User: My target is glutaredoxin 3 from Cystobacterineae: MAHVTLYTKQDCPYSQAARMLLRDQGIGFEDIDVTEDESLFAKMVERSGGHTTVPQVFIAGRHIGGFADLARFQQQGGFGSFPGAQPGIPSPS

My starting minibinder is: GPEIKFKEKDGGYFAIFEWRGYSWLIVIMPEPRPPNPKIPLFFLVIILEDKKGRMRVAPATIRKAMIEDPKRLKRLIVKHMKILIKINEAAQ

Where do they meet?

Reply: The binder's strands lie across target helices bearing Pro13, Tyr14, Met20, Arg23, Phe67, Arg72 and Gln75, while its second helix meets target Ile89 and Pro92. All structures and outcomes here are computed, with nothing measured. Each mutant is compared with the template, the best design so far.

User: Should I prioritize binder Gly12 to Asp?

Reply: No, predicted binding falls. Gly12, in strand 2, makes a backbone hydrogen bond to target Tyr14. With Asp, the binder cannot be placed reliably, perhaps because there is little room for a side chain.

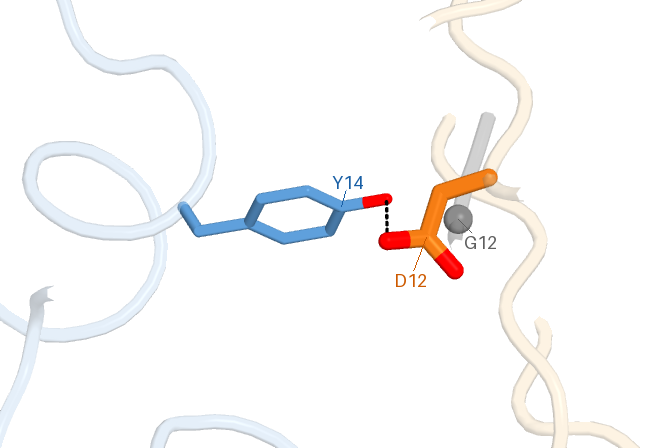
Binder Gly12 to Asp beside target Tyr14, with the old residue gray, the new orange and the target blue. Only one of the repeated predictions is pictured each time, with dashes for its possible hydrogen bonds; some don't hold up in repeat predictions, and the text doesn't count them.

User: Does Val27 to Glu strengthen or weaken the complex?

Reply: It weakens the modelled complex. Val27, in strand 3, rests against target Tyr14, and Glu leaves the docking uncertain. Burying a charge beside that ring is probably costly.

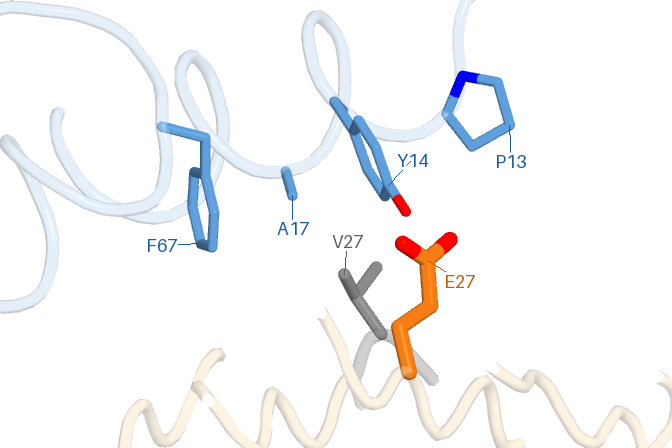
Val27 to Glu near target Pro13, Tyr14, Ala17 and Phe67.

User: Does the Phe14 to Trp mutant outperform the template?

Reply: No, it is predicted to underperform. Phe14, in strand 2, touches target Pro13. The mutant has no dependable binding arrangement, so the larger ring may fit poorly.

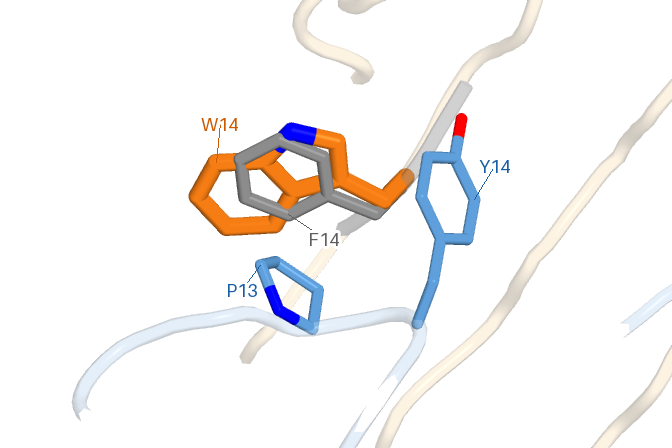
Phe14 to Trp beside target Pro13 and Tyr14.

User: Is Pro59 to Thr likely to reinforce the interaction?

Reply: Yes, predicted binding improves, and this becomes the template. Pro59, in strand 5, only grazes the target, whereas Thr hydrogen-bonds to target Gln75, which may explain the gain. Binder Phe14 also reaches target Tyr14, although helix 2 loses contact with target Pro92.

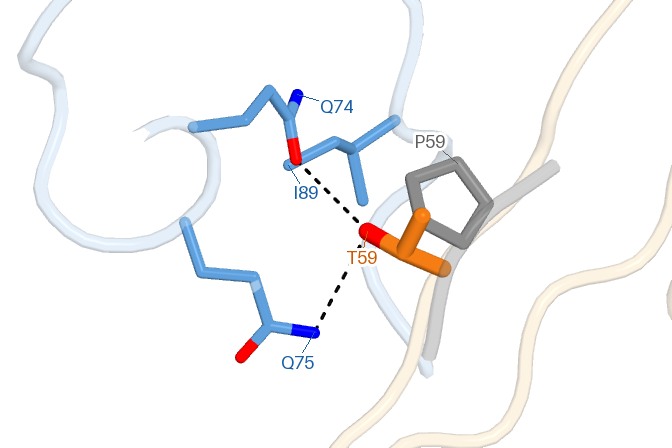
Pro59 to Thr near target Gln74, Gln75 and Ile89.

User: Is Glu31 to Arg worth prioritizing?

Reply: No, predicted binding falls sharply. This loop Glu forms a salt bridge with target Arg72. Arg yields no trustworthy placement, plausibly because attraction turns into repulsion.

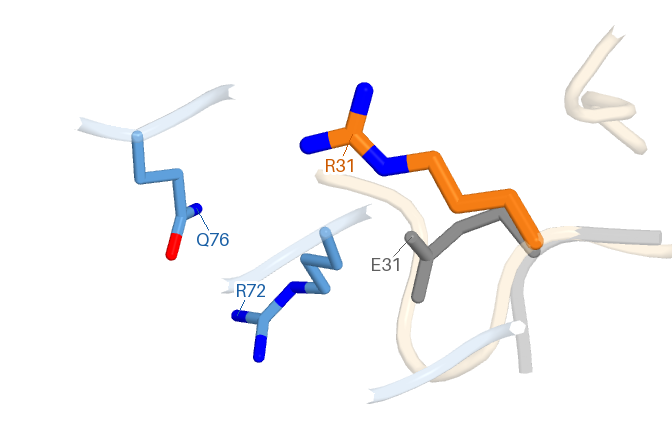
Glu31 to Arg near target Arg72 and Gln76.

User: Do Phe14 to Trp and Phe43 to Leu together strengthen or weaken the complex?

Reply: They weaken it greatly in the prediction. Phe43, in strand 4, spans target Ala68, Ala71, Arg72 and Gln75, while the smaller Leu reaches only Ala68. Trp14 keeps target Pro13 but loses Tyr14. Both substitutions may contribute.

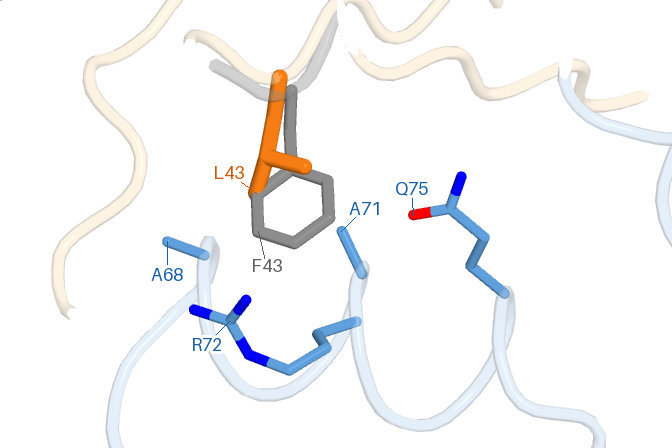
Phe43 to Leu against target Ala68, Ala71, Arg72 and Gln75.

User: Is it fair to say Glu31 to Ser outperforms the template?

Reply: No, its computed binding is far worse. Short, neutral Ser loses the salt bridge to target Arg72 and makes no lasting contact. Merely removing the acidic side chain seems costly, even without repulsion.

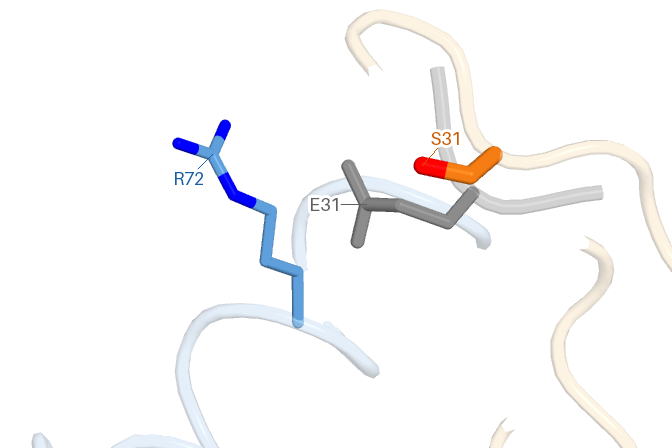
Glu31 to Ser beside target Arg72.

User: Would Met55 to Val reinforce the interaction?

Reply: Yes, the predicted gain is large, and Val55 joins the template. In strand 5, Met touches target Met20 and Arg23, and Val keeps Met20. Target Arg23 gains a salt bridge with binder Glu49 and a backbone hydrogen bond with binder Gly53, while binder Val57 gains a backbone hydrogen bond to target Asp24. Compact, strand-favoring Val may let these partners approach.

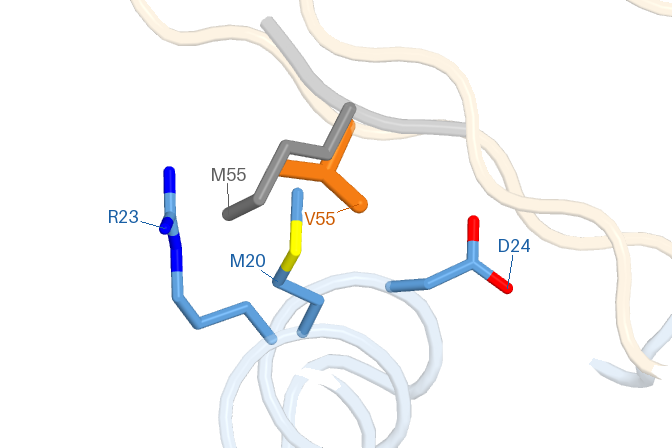
Met55 to Val near target Met20, Arg23 and Asp24.

User: Should I prioritize Ala58 to Arg with Thr61 to Tyr?

Reply: There is no particular reason to, as predicted binding is about level. In strand 5, Arg58 touches target Ile89 as Ala does, while Tyr61 gives up Thr's hydrogen bond to target Gln75. Binder Thr59 now bonds to Gln75 through backbone, perhaps compensating.

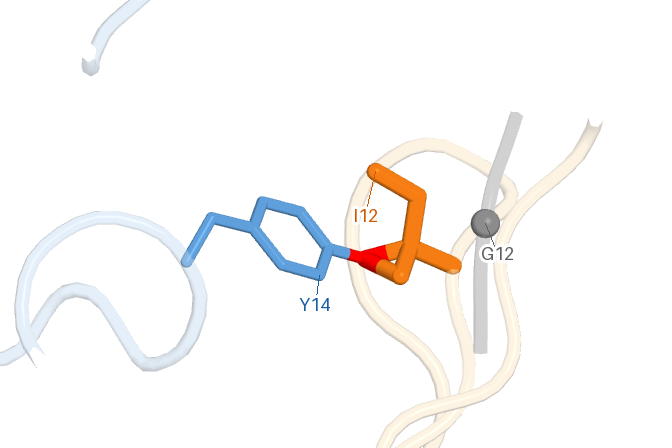
Ala58 to Arg near target Ile89, Pro90, Ser91 and Pro92.

User: Do Met29 to Tyr and Thr59 to Leu strengthen or weaken the complex?

Reply: Neither, by the prediction. Tyr29, in strand 3, covers target Tyr14, Phe67 and Ala68 just as Met does. Leu59 loses hydrogen bonds to target Gln75 and Ser91 but lies against Ala71, Gln74 and Gln75, possibly an even trade.

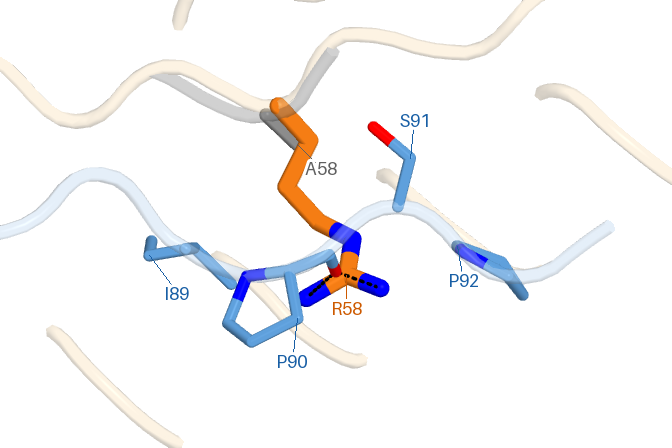
Thr59 to Leu near target Ala71, Gln74 and Gln75.

User: Does Phe43 to Trp outperform the template?

Reply: No, expected binding is on par. Trp covers the same target residues as Phe, suggesting either ring suits this patch. Binder Thr59 and Thr61 lose hydrogen bonds to target Gln75 without evident net cost.

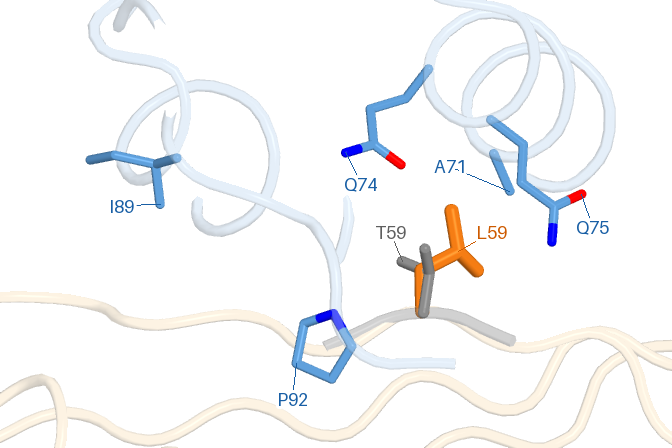
Phe43 to Trp against target Ala68, Ala71, Arg72 and Gln75.

User: Are Ile47 to Leu and Ala60 to Ile likely to reinforce the interaction?

Reply: Yes, predicted binding rises, and both enter the template. Leu47, in strand 4, keeps target Ala17 and Met20, while position 60, in strand 5, still only brushes the target. Binder Leu25 gains target Pro13, and binder Pro32 gains target Asp69 and Arg72, but other contacts lapse. The contacts offer no clear explanation, and neither substitution can be credited alone.

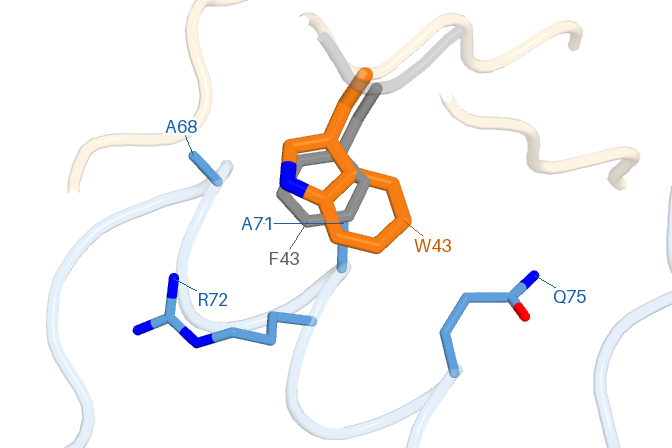
Ile47 to Leu near target Ala17, Met20 and Leu21.

User: Does Tyr13 to Arg deserve priority?

Reply: Not especially, since predicted binding hardly moves. Both residues, in strand 2, make a backbone hydrogen bond to target Tyr14, so the side chain probably matters little.

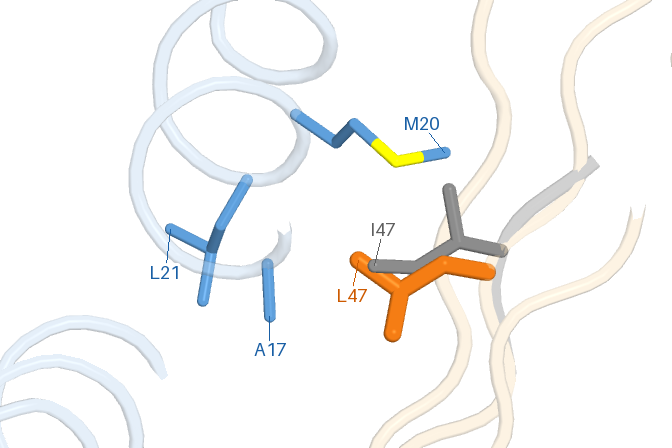
Tyr13 to Arg beside target Tyr14.

User: Do Phe14 to Leu and Glu31 to Tyr strengthen or weaken the complex?

Reply: They weaken the predicted complex. Leu14 touches target Pro13 and adds Tyr14, but Tyr31 merely leans on target Arg72, without the salt bridge. Binder Tyr13 also loses its backbone bond to target Tyr14, though binder Arg33 pairs with target Asp69. Losing the acid is a plausible cause, given the other Glu31 mutants, but is not isolated here.

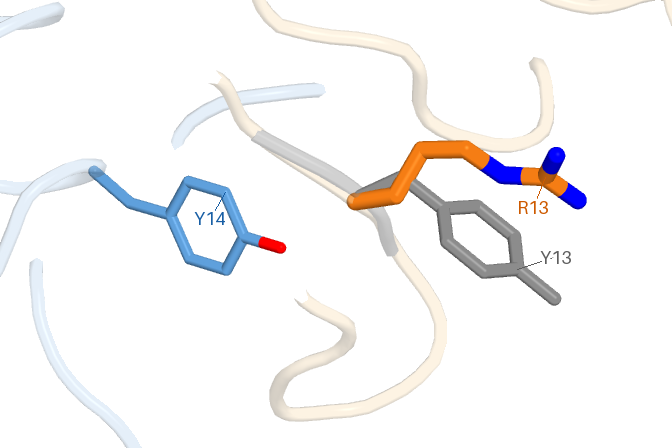
Phe14 to Leu beside target Pro13 and Tyr14.

User: Does the Gly53 to Asn mutant beat the template?

Reply: No, they are comparable in computed binding. The backbone hydrogen bond from this strand 5 position to target Arg23 persists, and Asn adds no contact.

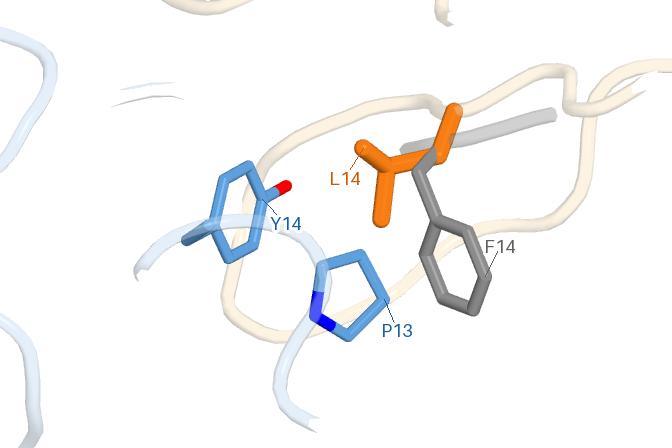
Gly53 to Asn beside target Arg23.

User: Would Gly12 to Ala with Phe14 to Ile reinforce the interaction?

Reply: No, it is predicted to be severely undermined. Both new side chains touch target Tyr14, and Ile14 retains target Pro13, but binder positions 12 and 13 lose their backbone bonds to Tyr14. Even a methyl at position 12 may displace the strand, although Ile14 could share responsibility.

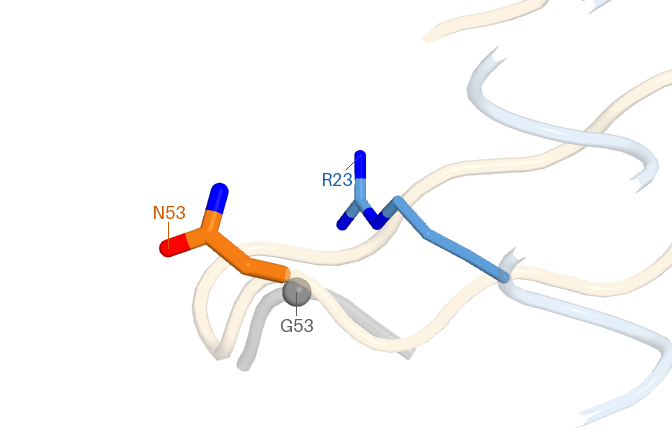
Gly12 to Ala and Phe14 to Ile beside target Pro13 and Tyr14.

User: Going back to the template just after Val55 joins it, should I prioritize Gly12 to Ile?

Reply: No, predicted binding drops steeply. Gly's backbone bond to target Tyr14 gives way to an uncertain placement, again suggesting crowding.

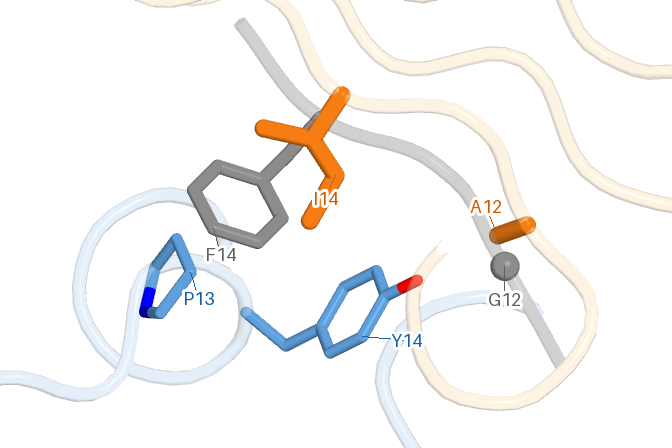
Substitution of binder Gly12 beside target Tyr14.

User: Which design ranks best overall?

Reply: The one carrying Pro59 to Thr, Met55 to Val, Ile47 to Leu and Ala60 to Ile, predicted to bind far better than the start: GPEIKFKEKDGGYFAIFEWRGYSWLIVIMPEPRPPNPKIPLFFLVILLEDKKGRVRVATITIRKAMIEDPKRLKRLIVKHMKILIKINEAAQ

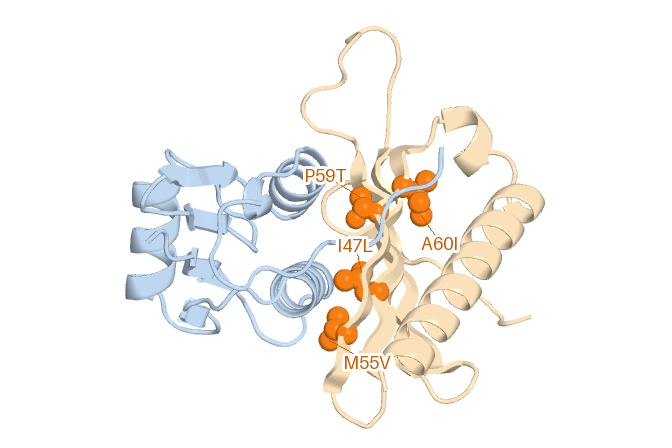
The final complex, target pale blue and binder pale orange, with substituted side chains as orange spheres.

User: What does this target want from a binder?

Reply: Around target Pro13 and Tyr14, the predictions favor binder Gly12, Phe14, nonpolar Val27 and intact backbone hydrogen bonds. Around target Arg72, they favor acidic Glu31 and a broad aromatic ring at binder position 43. Near target Met20 and Arg23, they favor an aliphatic residue at binder position 47 and compact Val55, with Glu49 supplying a salt bridge. Beside target Gln75, they prefer Thr to Pro at binder position 59. They disfavor a side chain at binder position 12, Trp at 14, an acid at 27 and losing the acid at 31.